Interviewer: The target is the bacterial UPF0102 protein KKC69_03810: MNGTTDPPQVLGSRGERIATAFLRRKGYQILETGFRFGRGEIDIIARDGEYLVFVEVKTRSDLHYGGAEEAVDKEKRCQIRKVALGYLYRLHGALPFCRFDVVAVSSDSRSNRYNVRHFPNAFE

The starting design is a 74-residue minibinder: MSKSERQVKKILKELEKLAKKASGEERKDYLEAIKELKEKYKRAKGFKRSFFFAVKLFNGKIYVVNYPPKKRRR

Where do they meet?

Designer: The binder's first strand runs alongside the target's Phe97 to Phe100. Its second helix approaches the target's Glu50, Ala94 and Leu95, its second strand meets Leu85 and Tyr89, and a loop reaches Asn121. All structures and outcomes here are predicted by a model, and none is measured.

Interviewer: What does K70R do? The binder's Lys70, in a loop, has no steady partner.

Designer: The modelled interaction is essentially unchanged. Arg70 hydrogen-bonds to the backbone of the target's Asn121, but a bond from a flexible loop may be worth little. The starting design remains the incumbent, the best so far.

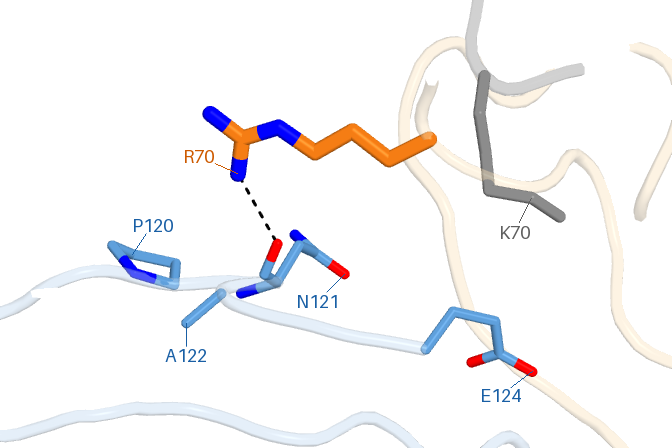
K70R near the target's Pro120, Asn121, Ala122 and Glu124, with the old side chain gray, the new one orange and target residues blue. Only one of the repeated predictions is pictured each time, with dashes for its possible hydrogen bonds; the description keeps to bonds found in a majority of the models.

Interviewer: And R43W? Arg43, on the second helix, forms a salt bridge with the target's Glu50 and rests against Phe97.

Designer: The modelled interaction holds about level, so the incumbent stays. Trp43 still meets Phe97, but the salt bridge goes, as does the binder's Phe47 contact with Phe97. The broad tryptophan ring may offset those losses.

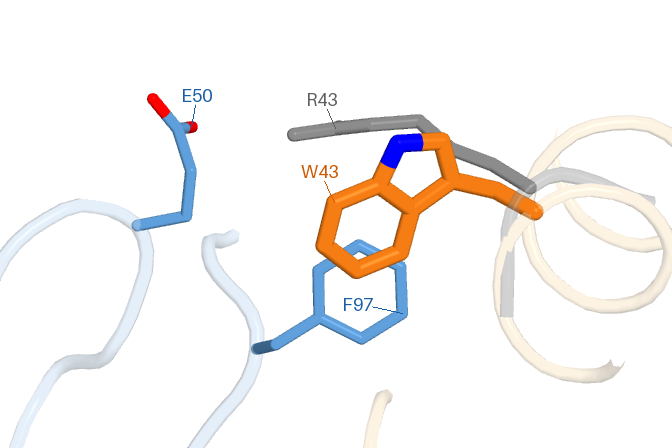
R43W beside the target's Glu50 and Phe97.

Interviewer: F52M alters the first strand, where Phe52 lies against the target's Phe54, Cys98, Arg99 and Phe100 and hydrogen-bonds to Cys98, backbone to backbone.

Designer: That weakens the modelled interaction, and the substitution is dropped. The mutant cannot be placed reliably. Methionine is hydrophobic too, but a flexible chain probably fills this aromatic pocket less well than a rigid ring.

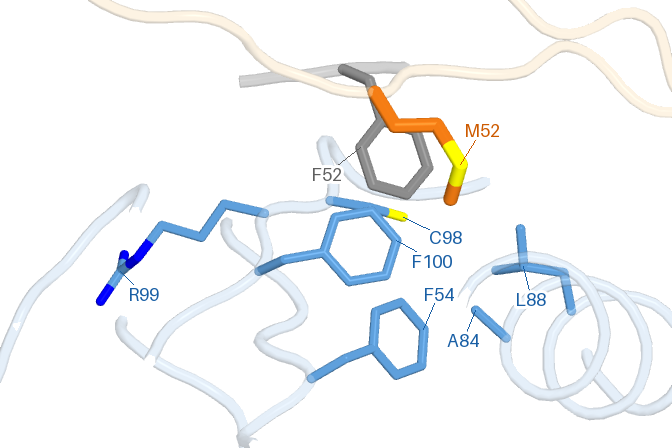
F52M among the target's Phe54, Ala84, Leu88, Cys98, Arg99 and Phe100.

Interviewer: What about K56L? Lys56, on the same strand, touches the target's Tyr89 and hydrogen-bonds to the backbone of Tyr89 and Leu91.

Designer: The modelled interaction gets much weaker, with no dependable binding arrangement, so Lys56 stays. Its amino group seems to cap the end of a target helix, where backbone carbonyls need partners. Leucine has no donor to offer them.

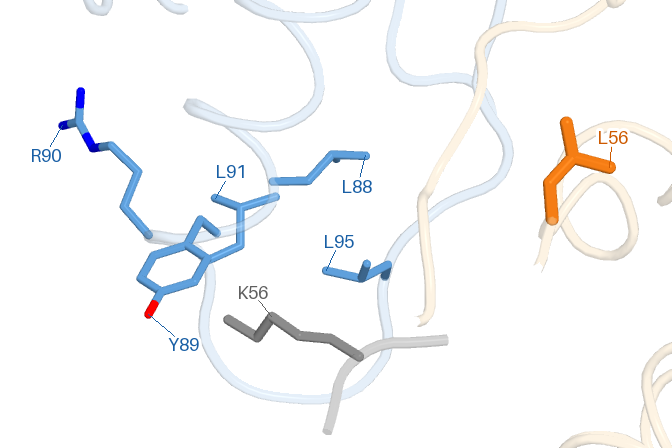
K56L laid onto the earlier design's pose, by the target's Leu88, Tyr89, Arg90, Leu91 and Leu95.

Interviewer: In the second strand, Gly60 only grazes the target's Tyr89. How does G60I fare?

Designer: It gives a far weaker modelled interaction and is discarded. The mutant's position is uncertain. Isoleucine may crowd Tyr89, or the binder may need a backbone shape that glycine adopts more easily.

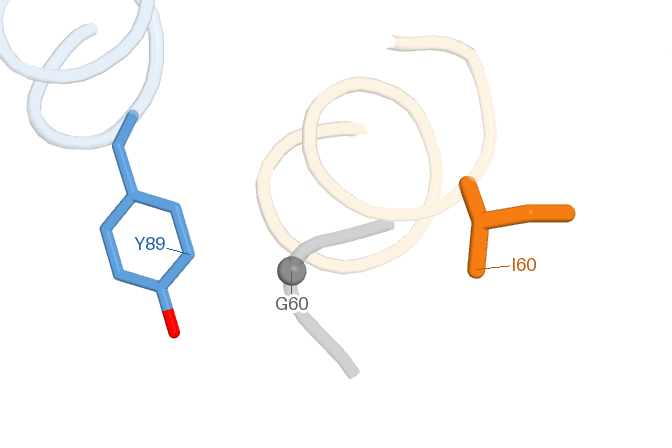
G60I laid onto the earlier design's pose, next to the target's Tyr89.

Interviewer: Farther along that strand, Val64 brushes the target's Leu85. What happens with V64N?

Designer: The modelled interaction weakens sharply, and valine stays. No trustworthy complex emerges. So light a contact hardly explains this, but valine favors strands, and polar asparagine may unsettle the binder's own sheet.

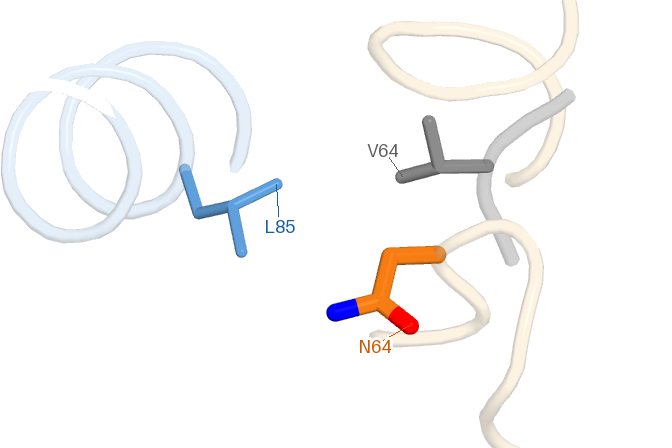
V64N laid onto the earlier design's pose, near the target's Leu85.

Interviewer: P68L replaces a loop proline that makes no lasting contact with the target.

Designer: Here the modelled interaction gets stronger, and this mutant becomes the incumbent. Leu68 only just reaches the target's Glu124, which seems too little to account for the gain. Removing proline's backbone constraint may let the loop settle better.

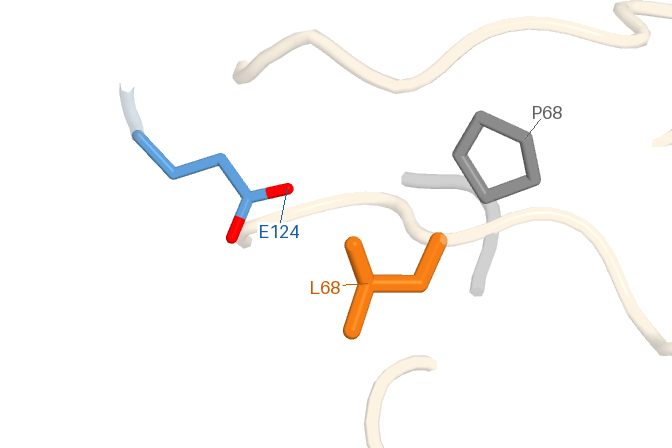
P68L near the target's Glu124.

Interviewer: How about K56M? In the incumbent, Lys56 hydrogen-bonds to the backbone of the target's Leu88, Tyr89 and Leu91, and leans on Tyr89.

Designer: A much weaker modelled interaction rules it out, and the docking is unresolved. Methionine approximates lysine's shape but, like leucine, lacks its charged tip. Both results suggest that the bonds to the helix end matter more than hydrophobic contact.

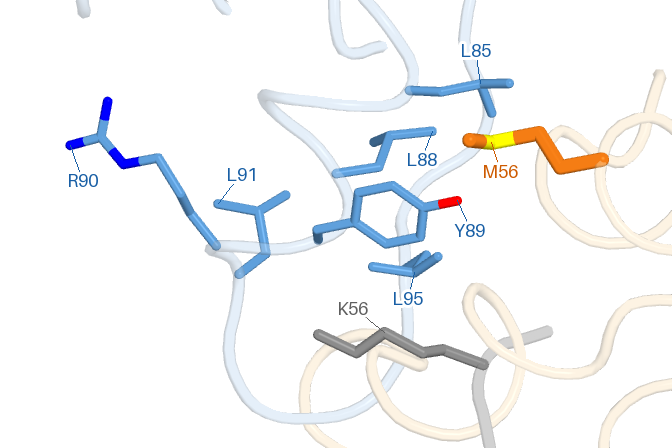
K56M laid onto the earlier design's pose, by the target's Leu85, Leu88, Tyr89, Arg90, Leu91 and Leu95.

Interviewer: Take S50N. The binder's Ser50, in the loop before the first strand, now touches and hydrogen-bonds to the target's Glu124.

Designer: The modelled interaction strengthens, so Asn50 joins Leu68 in the incumbent. It keeps the Glu124 contacts and adds a hydrogen bond from its backbone to the target's Asn121. Elsewhere, the binder's Phe52 gains contact with Leu88, and Leu68 settles against Glu124. The longer polar side chain may seat this whole edge more snugly.

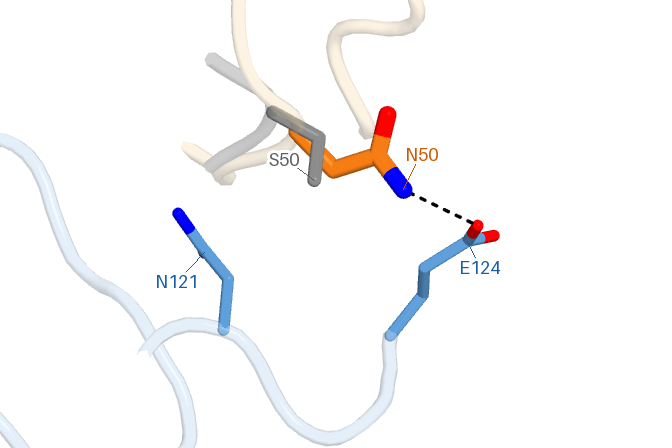
S50N with the target's Asn121 and Glu124.

Interviewer: Ala54, in the first strand, makes glancing contact with the target's Leu95. What follows from A54G?

Designer: The modelled interaction becomes far weaker, and alanine is retained. The mutant has no convincing placement. Losing a methyl group could leave a gap, and glycine's flexibility may loosen the strand that carries Phe52 and Lys56.

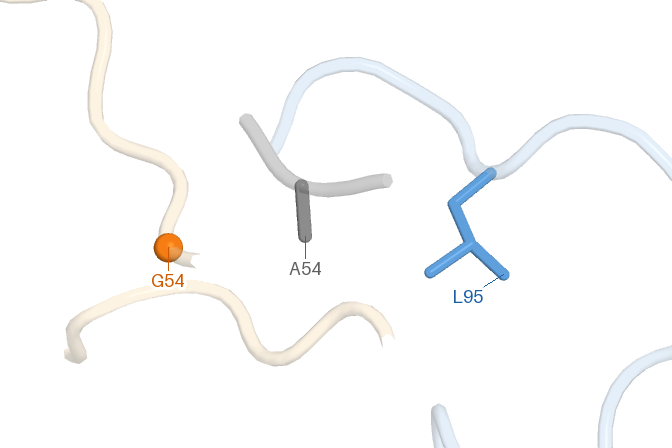
A54G laid onto the earlier design's pose, beside the target's Leu95.

Interviewer: On the second helix, Lys40 hydrogen-bonds to the backbone of the target's Leu95 and lies along Phe97. What does K40L do?

Designer: It greatly weakens the modelled interaction and is set aside. Where the mutant would sit is unclear. Leucine could in principle touch Phe97, but it cannot supply the bond to Leu95, which is probably part of the cost.

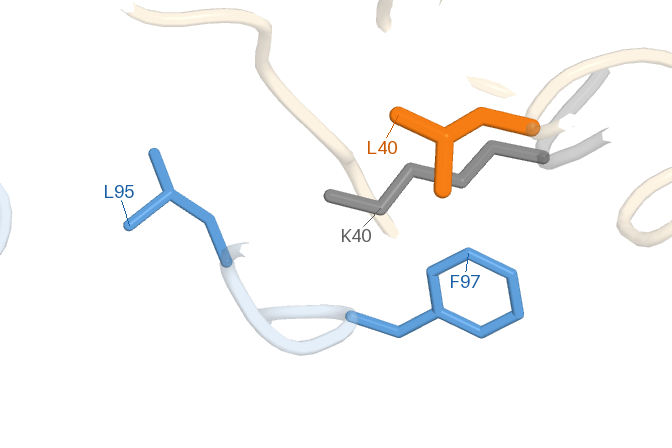
K40L by the target's Leu95 and Phe97.

Interviewer: And K40V, replacing the same lysine against the target's Leu95 and Phe97?

Designer: Again the modelled interaction is much weaker, without a credible complex, and the incumbent stands. Valine is shorter, has no side-chain donor and suits helices poorly, all of which could contribute.

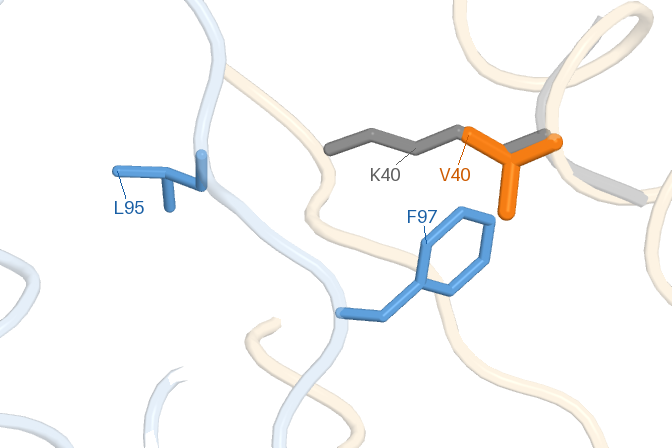
K40V laid onto the earlier design's pose, by the target's Leu95 and Phe97.

Interviewer: K40R puts a different positive side chain by those target residues.

Designer: The modelled interaction falls steeply here too, so Lys40 stays. This mutant's placement is also doubtful. Arginine can donate hydrogen bonds, so charge and donors alone are apparently not enough. The site seems to need lysine's particular reach and compact tip.

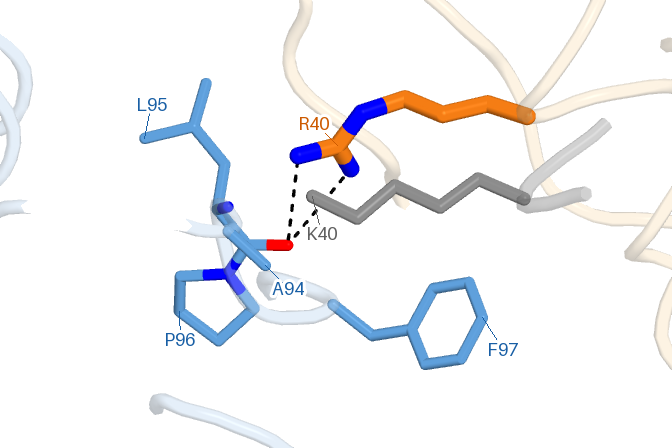
K40R near the target's Ala94, Leu95, Pro96 and Phe97.

Interviewer: What comes of F47R? In the incumbent, this loop phenylalanine rests on the target's Phe97.

Designer: The modelled interaction gets much stronger, and Arg47 is carried forward with Asn50 and Leu68. It preserves the Phe97 contact while adding a salt bridge to the target's Glu50 and a hydrogen bond to Tyr51. Arginine likely suits this spot because it serves both the aromatic surface and its polar rim.

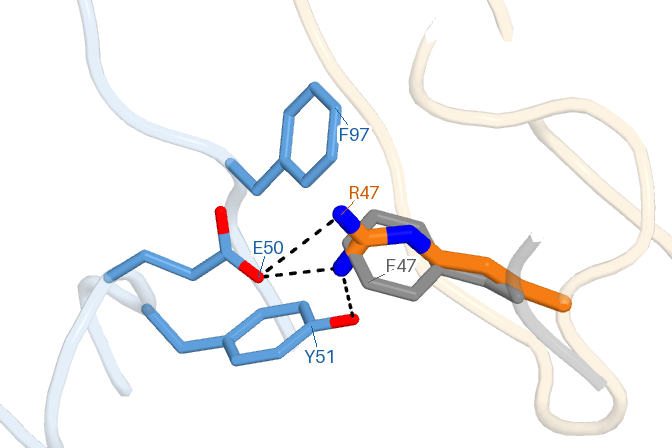
F47R with the target's Glu50, Tyr51 and Phe97.

Interviewer: E36W changes a glutamate on the second helix that sits against the target's Ala94.

Designer: The result is a far weaker modelled interaction, and Glu36 is kept. The mutant finds no well-defined position. Tryptophan may be too bulky beside this target loop, though the old contact alone doesn't establish the cause.

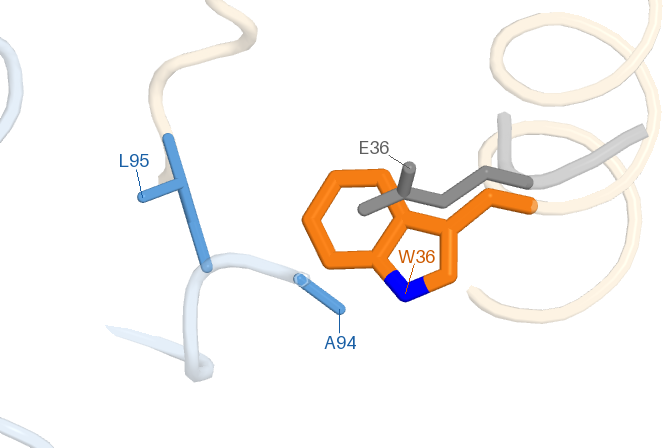
E36W laid onto the earlier design's pose, near the target's Ala94 and Leu95.

Interviewer: What does R43W do in the present incumbent? Arg43 still pairs with the target's Glu50 and touches Phe97.

Designer: This time the modelled interaction gets much weaker, so arginine stays. Trp43 keeps the Phe97 contact but gives up the salt bridge. The binder's Arg47 also loses its bonds to Glu50 and Tyr51, and Glu36 leaves Ala94. The ring probably disrupts a polar network that was absent when this substitution was neutral, so tolerance can depend on the neighbors.

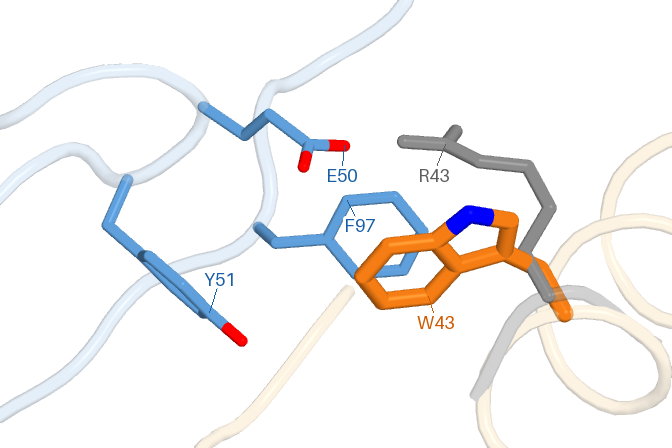
R43W by the target's Glu50, Tyr51 and Phe97.

Interviewer: Which design comes out best overall?

Designer: The F47R/S50N/P68L mutant, with a confidently predicted interface and a modelled interaction far stronger than at the start: MSKSERQVKKILKELEKLAKKASGEERKDYLEAIKELKEKYKRAKGRKRNFFFAVKLFNGKIYVVNYLPKKRRR

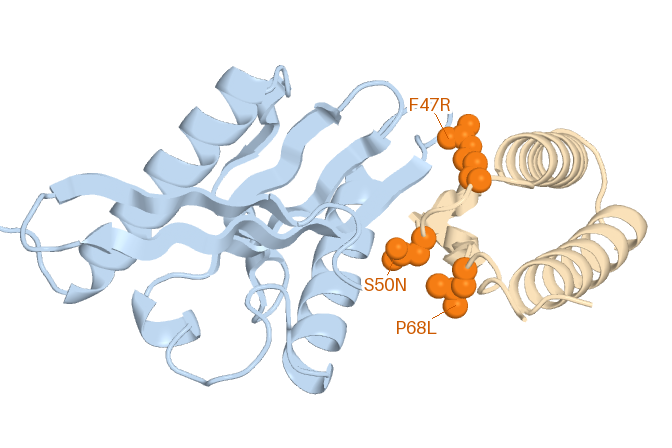
The whole final complex, with the target pale blue, the binder pale orange and the side chains that differ from the start as orange spheres.

Interviewer: What does this target want from a binder?

Designer: The predictions favor a hydrophobic center with precisely placed polar groups around it. The binder's Phe52 sits among the target's Phe54, Leu88 and Phe100 while its backbone pairs with Cys98. Its Phe51 and Phe53 cover the target's Phe97, and its Ile62 meets Leu88 and Tyr89, although those binder positions are untested.

Around that center, the predictions favor lysine at binder positions 40 and 56, bonding to the target's backbone at Leu95 and at Leu88, Tyr89 and Leu91. Arginines at 43 and 47 suit the target's Glu50 and Phe97, while asparagine at 50 and leucine at 68 suit the edge around Glu124.

The predictions argue against replacing either lysine with a hydrophobic residue, or Lys40 even with arginine, and against trading the ring at 52 for methionine. They also disfavor added bulk at 36 or 60, tryptophan at 43 alongside Arg47, glycine at 54 and asparagine at 64. A position that hardly contacts the target is not necessarily free to change.